# Designing a minibinder against a DUF4242 domain-containing protein

The target is a DUF4242 domain-containing protein from the Terrabacteria group.

Target sequence: MARYLVIHTPIELEDTSVQVPARMAELARFAGAEDANPRWLKTWSPDLSDDRIFSLWDAERGAEIERVLLRFDFSTHMRMEALRVWEWGPEEVLASDTNVSVTSTE

Starting binder sequence: SKKERTLSSSEIFIILIKIQAAVNSGNKDPSEIAEEIWEEFKKVGYSKESIRAIIKYLAYFFGDAFSELRKELEEFLEEDN

The predicted pose of the binder on its target:
Amino acid sequence: MARYLVIHTPIELEDTSVQVPARMAELARFAGAEDANPRWLKTWSPDLSDDRIFSLWDAERGAEIERVLLRFDFSTHMRMEALRVWEWGPEEVLASDTNVSVTSTE
Amino acid sequence: SKKERTLSSSEIFIILIKIQAAVNSGNKDPSEIAEEIWEEFKKVGYSKESIRAIIKYLAYFFGDAFSELRKELEEFLEEDN
């Protein structure tokens, strides 16, 4: 199980049909459950001038995330790139007060 | 650039996701969200026709859930702000 930052962008070439994100609640129930694998944790949406969306997932592989997005009809208009990440911030830095705080847990 | 952009179906899809996320966050009322959306539309240079398409899709696919937001956006569009 690893943490992924996923970057969603619009597909440049598309047909003329418009689809809407009608299945977001279904995605949230399926992938947002505490025991979901892969598991959707959070999403950040920049201002409308930026055509990207960023989501945070736990998964064994990025391909599993892509499969879930395809299942719920998010892949017809968006592509994704999954980046394996390690999360850290001030709490992790401060909790490791005896050494360099590159990693403070696990 | 002074070119007006016509939104593709994929750009509309992403914009609708972002609008739903803003409403679902619960931290802003519809007027505040509509103003932010309108300012971004003007900054990017989306055509009025593209903005009308967003309002239409909000009505068709989300119904009354976004009625307050849609009303505010329509008011900005008519005022040409």
């Amino acid at each position: 199980m690893a943490r992924y930052l996923v970057i969603h962008t619009p597909i440049e070439l598309e047909d003329t049909s418009v689809q809407v994100p009608a299945r977001m609640a279904e995605l949230a129930r399926f992938a947002g459950a505490e025991d979901a694998n892969p598991r959707w944790l959070k999403t950040w949406s920049p201002d409308l001038s930026d055509d990207r969306i960023f989501s945070l997932w736990d998964a064994e592989r990025g391909a599993e995330i892509e499969r879930v997005l395809l299942r719920f009809d998010f892949s017809t208009h968006m592509r994704m790139e999954a980046l394996r990440v390690w999360e850290w911030g001030p709490e992790e830095v401060l909790a490791s007060d005896t050494n360099v705080s590159v990693t403070s847990t696990e | 650039s002074k070119k007006e952009r016509t939104l593709s179906s994929s750009e509309i899809f992403i914009i609708l996701i972002k609008i739903q996320a803003a409403v679902n966050s619960g931290n802003k009322d519809p007027s505040e969200i509509a103003e932010e959306i309108w300012e971004e539309f003007k900054k990017v240079g989306y055509s009025k026709e593209s903005i009308r398409a967003i309002i239409k899709y909000l009505a068709y696919f989300f119904g009354d859930a976004f009625s307050e937001l849609r009303k505010e956006l329509e008011e900005f569009l008519e005022e040409d702000n």

All structures and effects on binding here are a model's predictions, presumably reasonable but not measured.

## The binder's first and third helices

Q: What does Y57I, in the third helix, do to the starting design?

A: It is predicted to be deleterious, so the starting design stays the reference. Tyr57 rests against target Val18, whereas isoleucine only grazes target Val18 and Val20. The fit looks looser, though that alone may not explain the result.

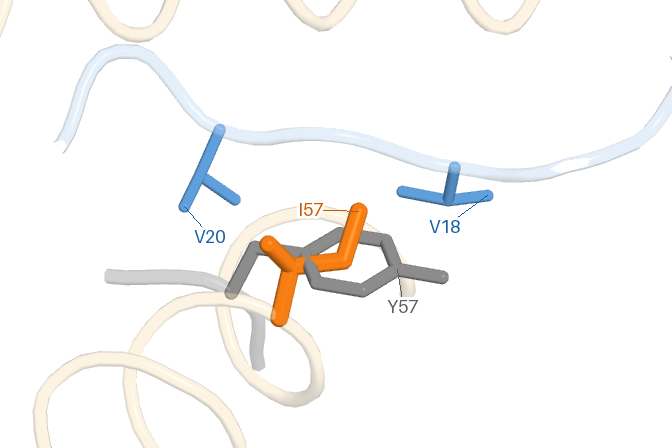
Y57I beside target Val18 and Val20, with the old side chain gray, the new one orange and target residues blue. These views use one predicted model apiece and draw its polar contacts as dashes; the discussion ignores those that don't recur across predictions.

Q: How does S10V, in the first helix, fare?

A: This mutation is predicted to be strongly deleterious. Ser10 sits against target Pro10 and hydrogen-bonds to both the side chain and backbone of target His77. Valine has no hydroxyl and adds a branch, probably a poor match for this polar spot. The model cannot place the variant confidently.

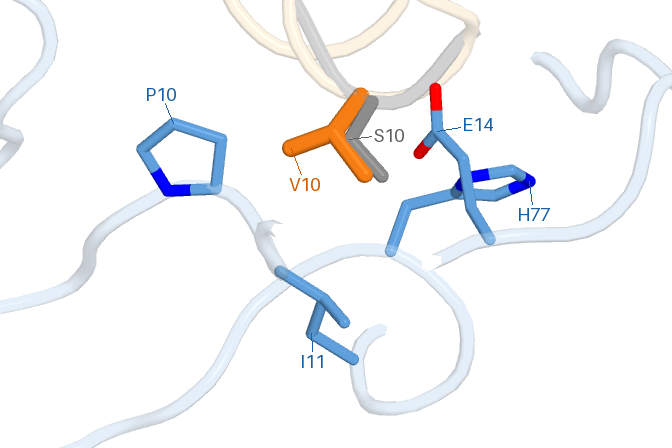
S10V overlaid on the reference pose, near target Pro10, Ile11 and His77.

Q: What about K18Y, farther along that helix?

A: The prediction is strongly deleterious. Lys18 lies against target Ser45, Leu48 and Ile53 and hydrogen-bonds to the backbone of target Pro46, Asp47, Asp50 and Arg52. A flexible chain ending in an ammonium group suits such a cluster of carbonyls, and tyrosine presumably cannot stand in for it. No reliable binding pose emerges.

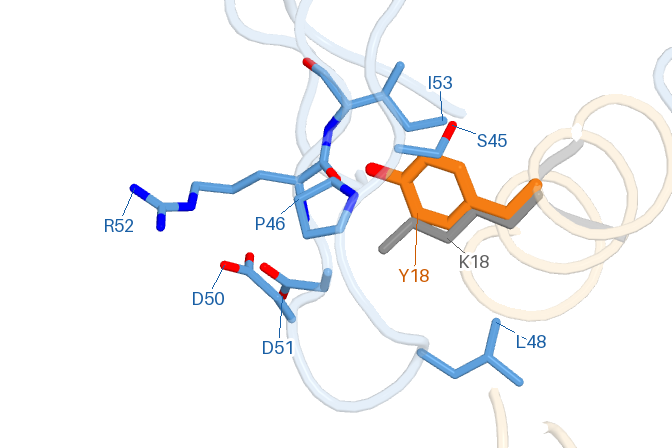
K18Y overlaid on the reference pose, near target Pro46, Leu48, Asp50 and Arg52.

Q: What happens with F13W, in the same helix?

A: It is predicted to be deleterious. Phe13 nestles among target Gln19, Val20, Pro21, Phe74, His77 and Met78. Tryptophan keeps the last three and reaches Val18, but gives up Gln19 through Pro21. Binder Leu16 and Ile17 also lose contacts, suggesting that the larger ring disturbs the surrounding fit.

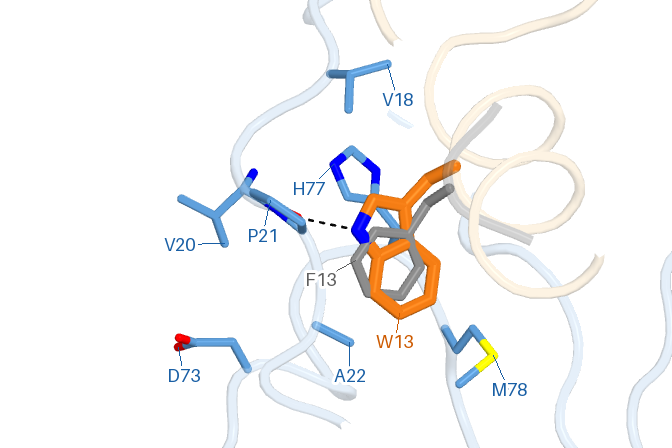
F13W with target Val18, Val20, Pro21, His77 and Met78.

Q: And F13Y?

A: This too is predicted to be deleterious. Tyrosine lets go of target Val20 and Phe74, while binder Leu16 parts from target Val20 and Pro21. New contacts form at binder Ser9 and Phe62, but the added hydroxyl seems ill suited to this largely nonpolar pocket.

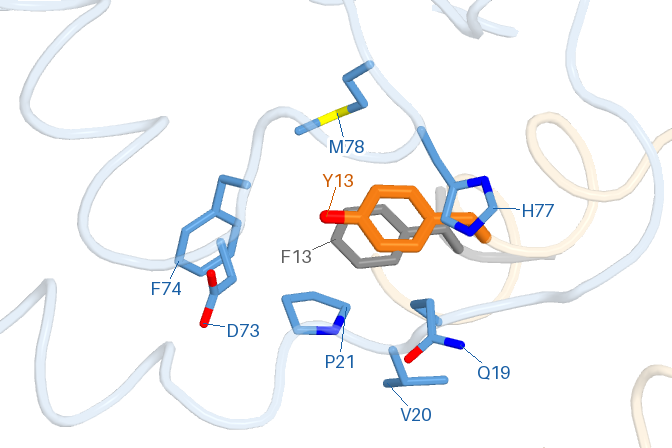
F13Y with target Val20, Pro21, Phe74 and His77.

## The target's Asp47–Asp51 loop and Phe74 pocket

Q: What does V44L, in the binder's second helix, do?

A: It is predicted to be beneficial and becomes the reference. Val44 only brushes target Ser49, while the longer leucine settles against both Leu48 and Ser49. Covering the hydrophobic Leu48 from here plausibly explains the gain, even though binder Ile37 no longer touches it.

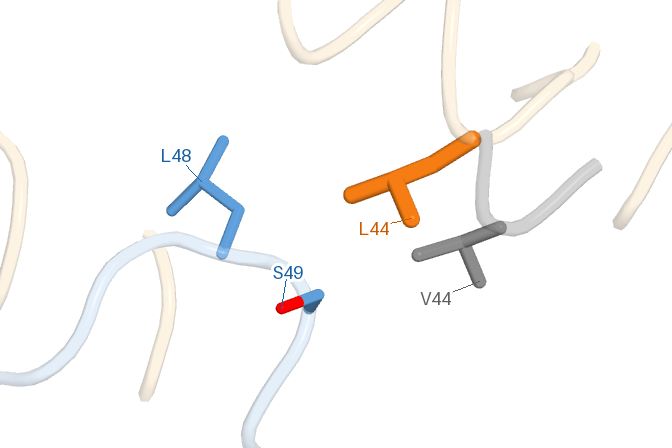
V44L beside target Leu48 and Ser49.

Q: How does E11I, in the first helix, compare with this reference?

A: It is predicted to be deleterious. Glu11 has no consistent partner on the target. Isoleucine meets target Pro10 and Asp51, and binder Arg5 gains a salt bridge to Asp51. However, binder Lys18 loses its hydrogen bond to the target Arg52 backbone and binder Ile15 leaves target Leu48, which may outweigh the gains.

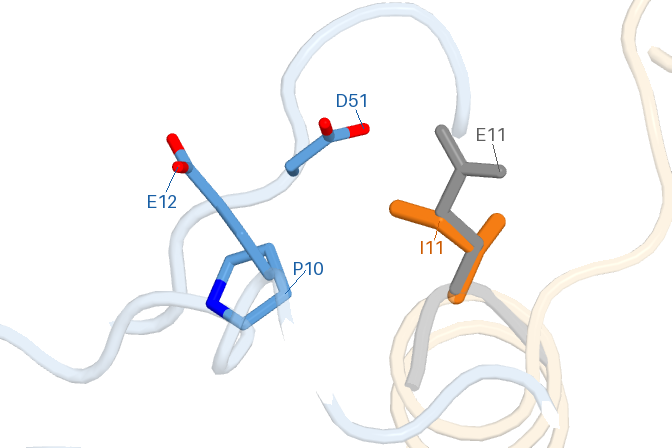
E11I near target Pro10 and Asp51.

Q: What does F13Y do with Leu44 in place?

A: Again the prediction is deleterious. This time tyrosine keeps target Phe74 and hydrogen-bonds to the backbone of target Asp73, yet both it and binder Leu16 lose target Val20. Finding a partner for the hydroxyl apparently does not make up for the altered packing.

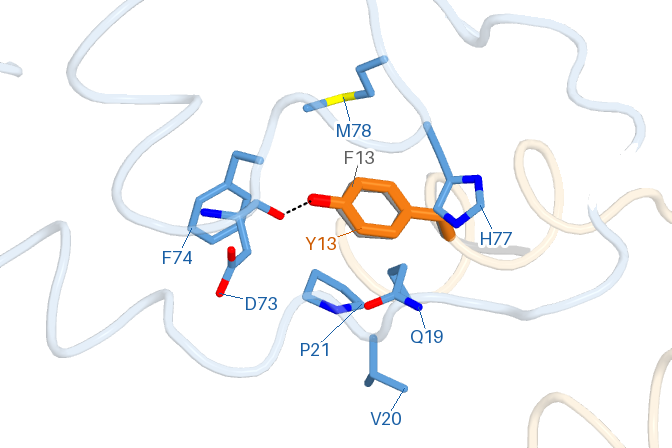
F13Y with target Val20, Asp73 and Phe74.

Q: What is the effect of E40Q, in the second helix?

A: The mutation is predicted to be beneficial and joins V44L in the reference. Glu40 lies against target Asp47 and Leu48, placing two negative charges close together. Glutamine keeps both contacts, removes the likely repulsion and hydrogen-bonds to the Leu48 backbone. Elsewhere, binder Tyr60 gains target Val20, and binder Phe61 takes over from Phe62 at target Pro21.

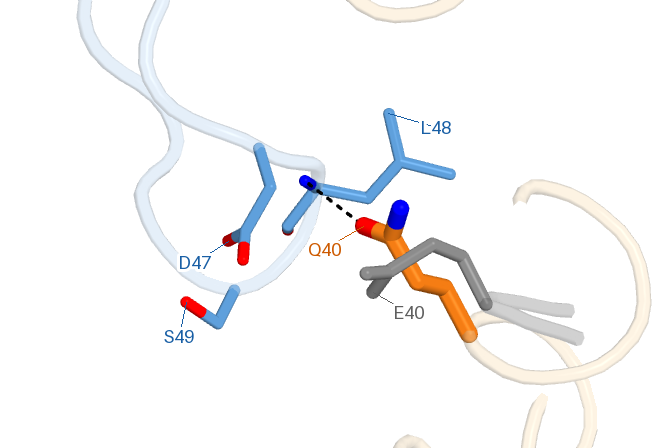
E40Q beside target Asp47, Leu48 and Ser49.

## The binder's first helix

Q: How does L16P fare?

A: It is predicted to be strongly deleterious. Leu16 leans on target Val20 and Pro21, but with proline the model finds no convincing complex. Proline lacks a backbone amide hydrogen and tends to kink helices, so it probably distorts the one that carries much of the interface.

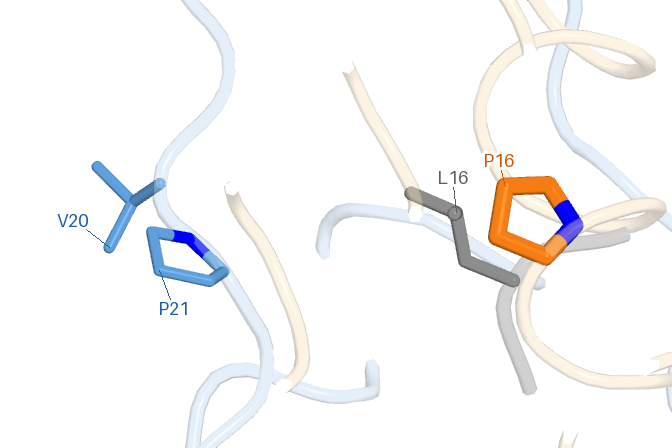
L16P near target Val20 and Pro21.

Q: What does I14M do?

A: The prediction is beneficial, and the reference becomes V44L/E40Q/I14M. Ile14 touches target Thr9, Pro10, Ile53 and Met78. Methionine keeps them all and also reaches His8 and Arg52. Its longer, unbranched chain likely fits better against the target's strands, although binder Leu16 loses target Val20 and binder Ile17 loses target Met78.

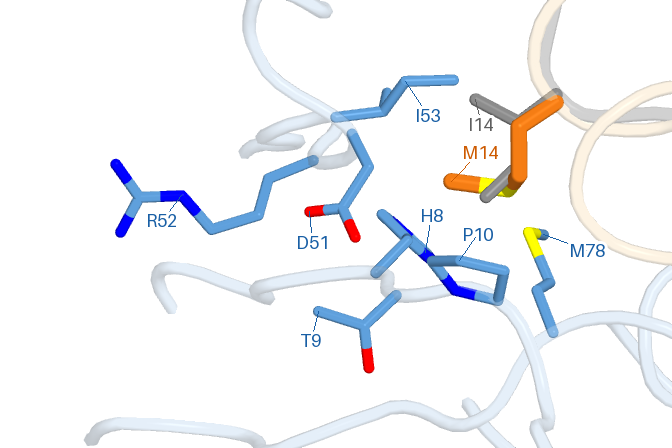
I14M among target His8, Thr9, Pro10, Arg52, Ile53 and Met78.

Q: What follows from S9P?

A: It is predicted to be neutral and is not carried forward. Ser9 hydrogen-bonds to the backbone of target Thr16 and touches Val18. Proline exchanges that bond for packing against target Thr16, Ser17 and Val18, apparently an even trade. Proline is also generally easier to accommodate near the start of a helix than in its middle.

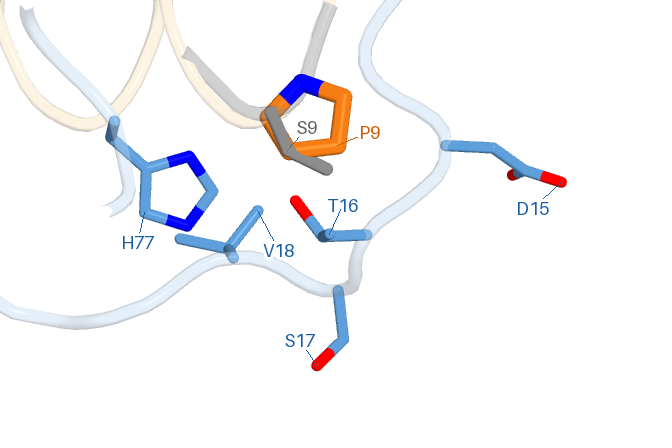
S9P beside target Thr16, Ser17 and Val18.

## Around the target's Val20 and Asp47–Asp51 loop

Q: What does Y60L, in the binder's third helix, do?

A: It is predicted to be deleterious. Tyr60 rests on target Val20, whereas leucine makes no lasting contact with the target. Binder Tyr57 also loses Val20, and binder Leu16 loses target Pro21. Leucine is hydrophobic but probably lacks the reach needed here.

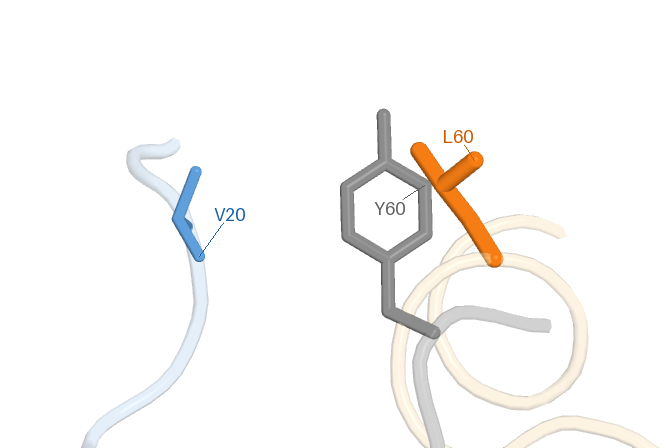
Y60L near target Val20.

Q: How does Q40N, in the second helix, compare with the reference?

A: The change is predicted to be strongly deleterious. Asparagine still touches target Leu48, but loses glutamine's hydrogen bond to that residue's backbone and its contact with target Asp47. Binder Tyr60 also leaves target Val20. With the amide one carbon closer to the helix, length appears to matter as well as charge.

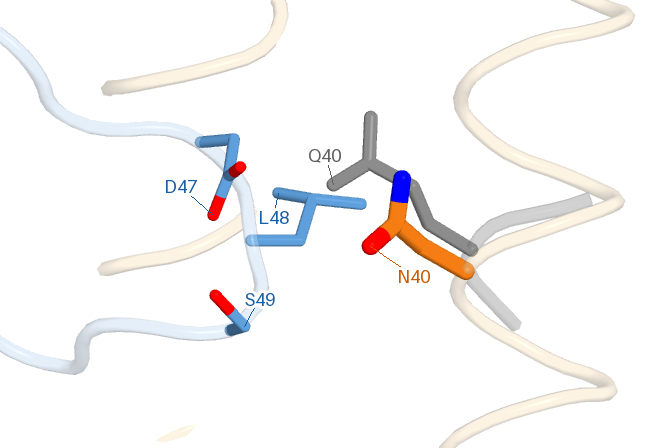
Q40N beside target Asp47, Leu48 and Ser49.

Q: What about E11R, in the first helix?

A: It is predicted to be deleterious. Glu11 only skims target Pro10, while arginine forms a salt bridge with target Asp51. Meanwhile binder Phe13, Tyr57 and Tyr60 all lose target Val20. As with isoleucine here, a new local contact seems to come at the expense of the fit elsewhere.

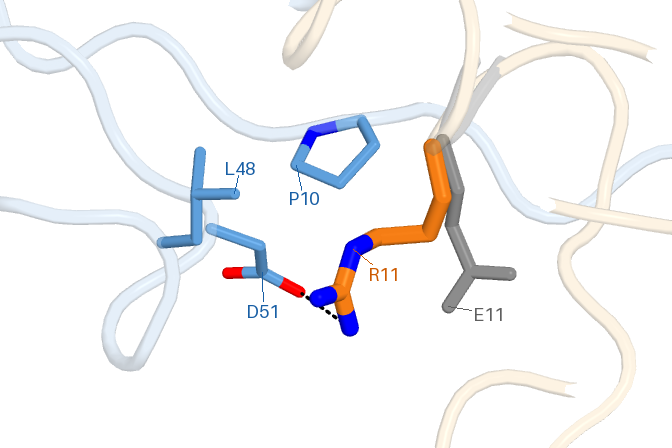
E11R near target Pro10, Leu48 and Asp51.

Q: What is the effect of Y57N, in the third helix?

A: The prediction is neutral, and the reference keeps its tyrosine. Tyr57 now touches target Val18 and Val20, and asparagine retains only Val20. Neither the ring nor its contact with Val18 appears essential in this design.

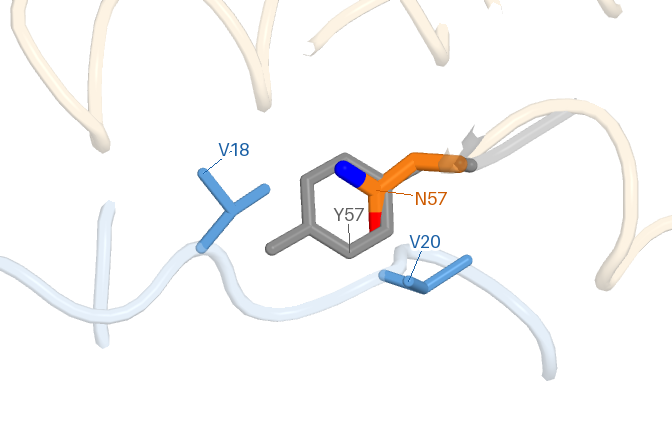
Y57N beside target Val18 and Val20.

Q: And Y57I, made on the current reference?

A: It is predicted to be deleterious, as it was in the starting design. Isoleucine keeps only target Val20, just as asparagine does, so its own contacts do not explain the difference. Its neighbors may: binder Tyr60 loses target Val20 and binder Phe61 loses target Pro21, although binder Phe62 gains target Pro21 and Ala22.

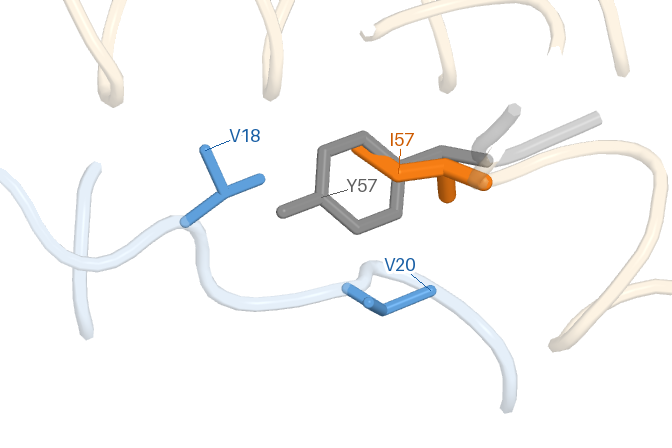
Y57I beside target Val18 and Val20.

## The pocket around the target's Phe74

Q: What does F13Y do on top of V44L/E40Q/I14M?

A: Here it is predicted to be strongly deleterious. Tyrosine loses target Val20 and Phe74, binder Ile17 also loses Phe74, and binder Glu11 ends up near the like-charged target Asp51. Every replacement of Phe13 tried gives up Val20, suggesting that the plain phenyl ring fits this pocket best.

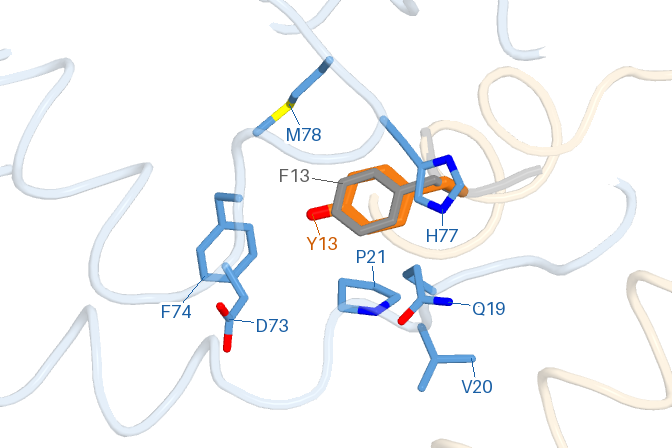
F13Y with target Val20, Pro21, Phe74 and Met78.

Q: How does I17W, one helical turn away, fare?

A: It is predicted to be strongly deleterious. Ile17 fits among target Pro21, Met24, Ile53 and Phe74. Tryptophan trades Pro21 for His8 and Met78. Some contacts form elsewhere, but binder Ser10, Tyr60 and Phe61 lose target Ile11, Val20 and Pro21, respectively. The bulky ring probably shifts how the whole binder sits.

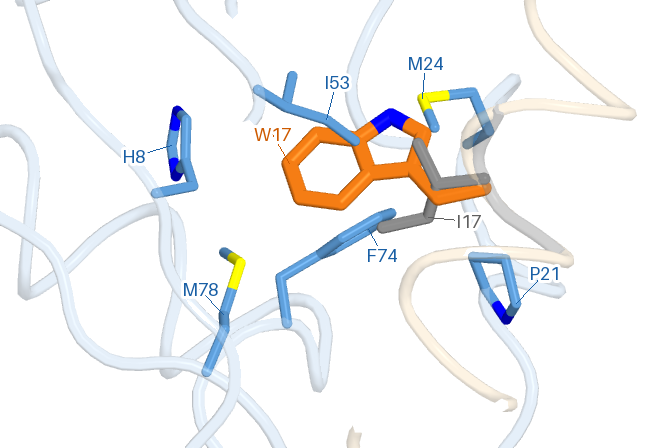
I17W among target His8, Pro21, Met24, Ile53, Phe74 and Met78.

## What this target wants from a binder

The best design overall is V44L/E40Q/I14M. It has a confidently modelled interface and is predicted to bind far better than the starting design.

Final binder sequence: SKKERTLSSSEIFMILIKIQAAVNSGNKDPSEIAEEIWEQFKKLGYSKESIRAIIKYLAYFFGDAFSELRKELEEFLEEDN

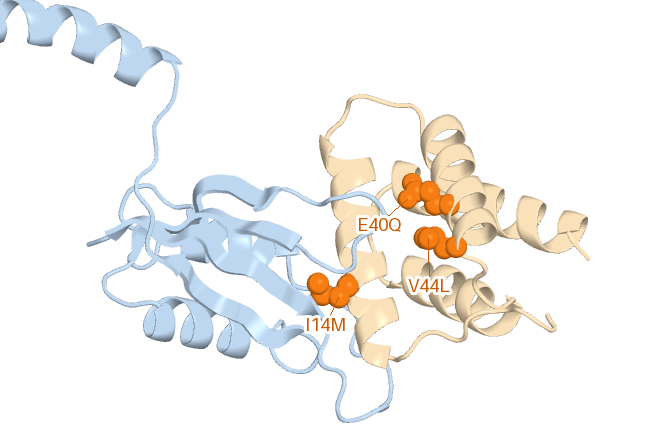
The final complex, with the target pale blue, the binder pale orange and the side chains changed by V44L/E40Q/I14M as orange spheres.

The predictions favor an unbroken first helix with a closely fitted hydrophobic face. On it, binder Phe13 sits between target Val20, Pro21 and Phe74, a flexible Met14 lies against the target's strands, and a modestly sized Ile17 meets target Met24 and Ile53. Polar anchors flank this face: the small hydroxyl of binder Ser10 at target His77, and binder Lys18 at the backbone of the target's Pro46–Arg52 stretch.

On the binder's second helix, the predictions favor glutamine at position 40, uncharged beside target Asp47 and long enough to bond to the target Leu48 backbone, and leucine at position 44 to cover Leu48. On the third helix, they prefer tyrosine to leucine at position 60, against target Val20. There is some freedom at binder position 57, which tolerates asparagine but not isoleucine, and at position 9, which tolerates proline.

The predictions argue against larger rings at binder positions 13 and 17, proline at 16, valine at 10, tyrosine at 18, and an acidic or shortened side chain at 40. They also disfavor isoleucine or arginine at position 11, where new contacts with target Asp51 come with losses elsewhere in the interface.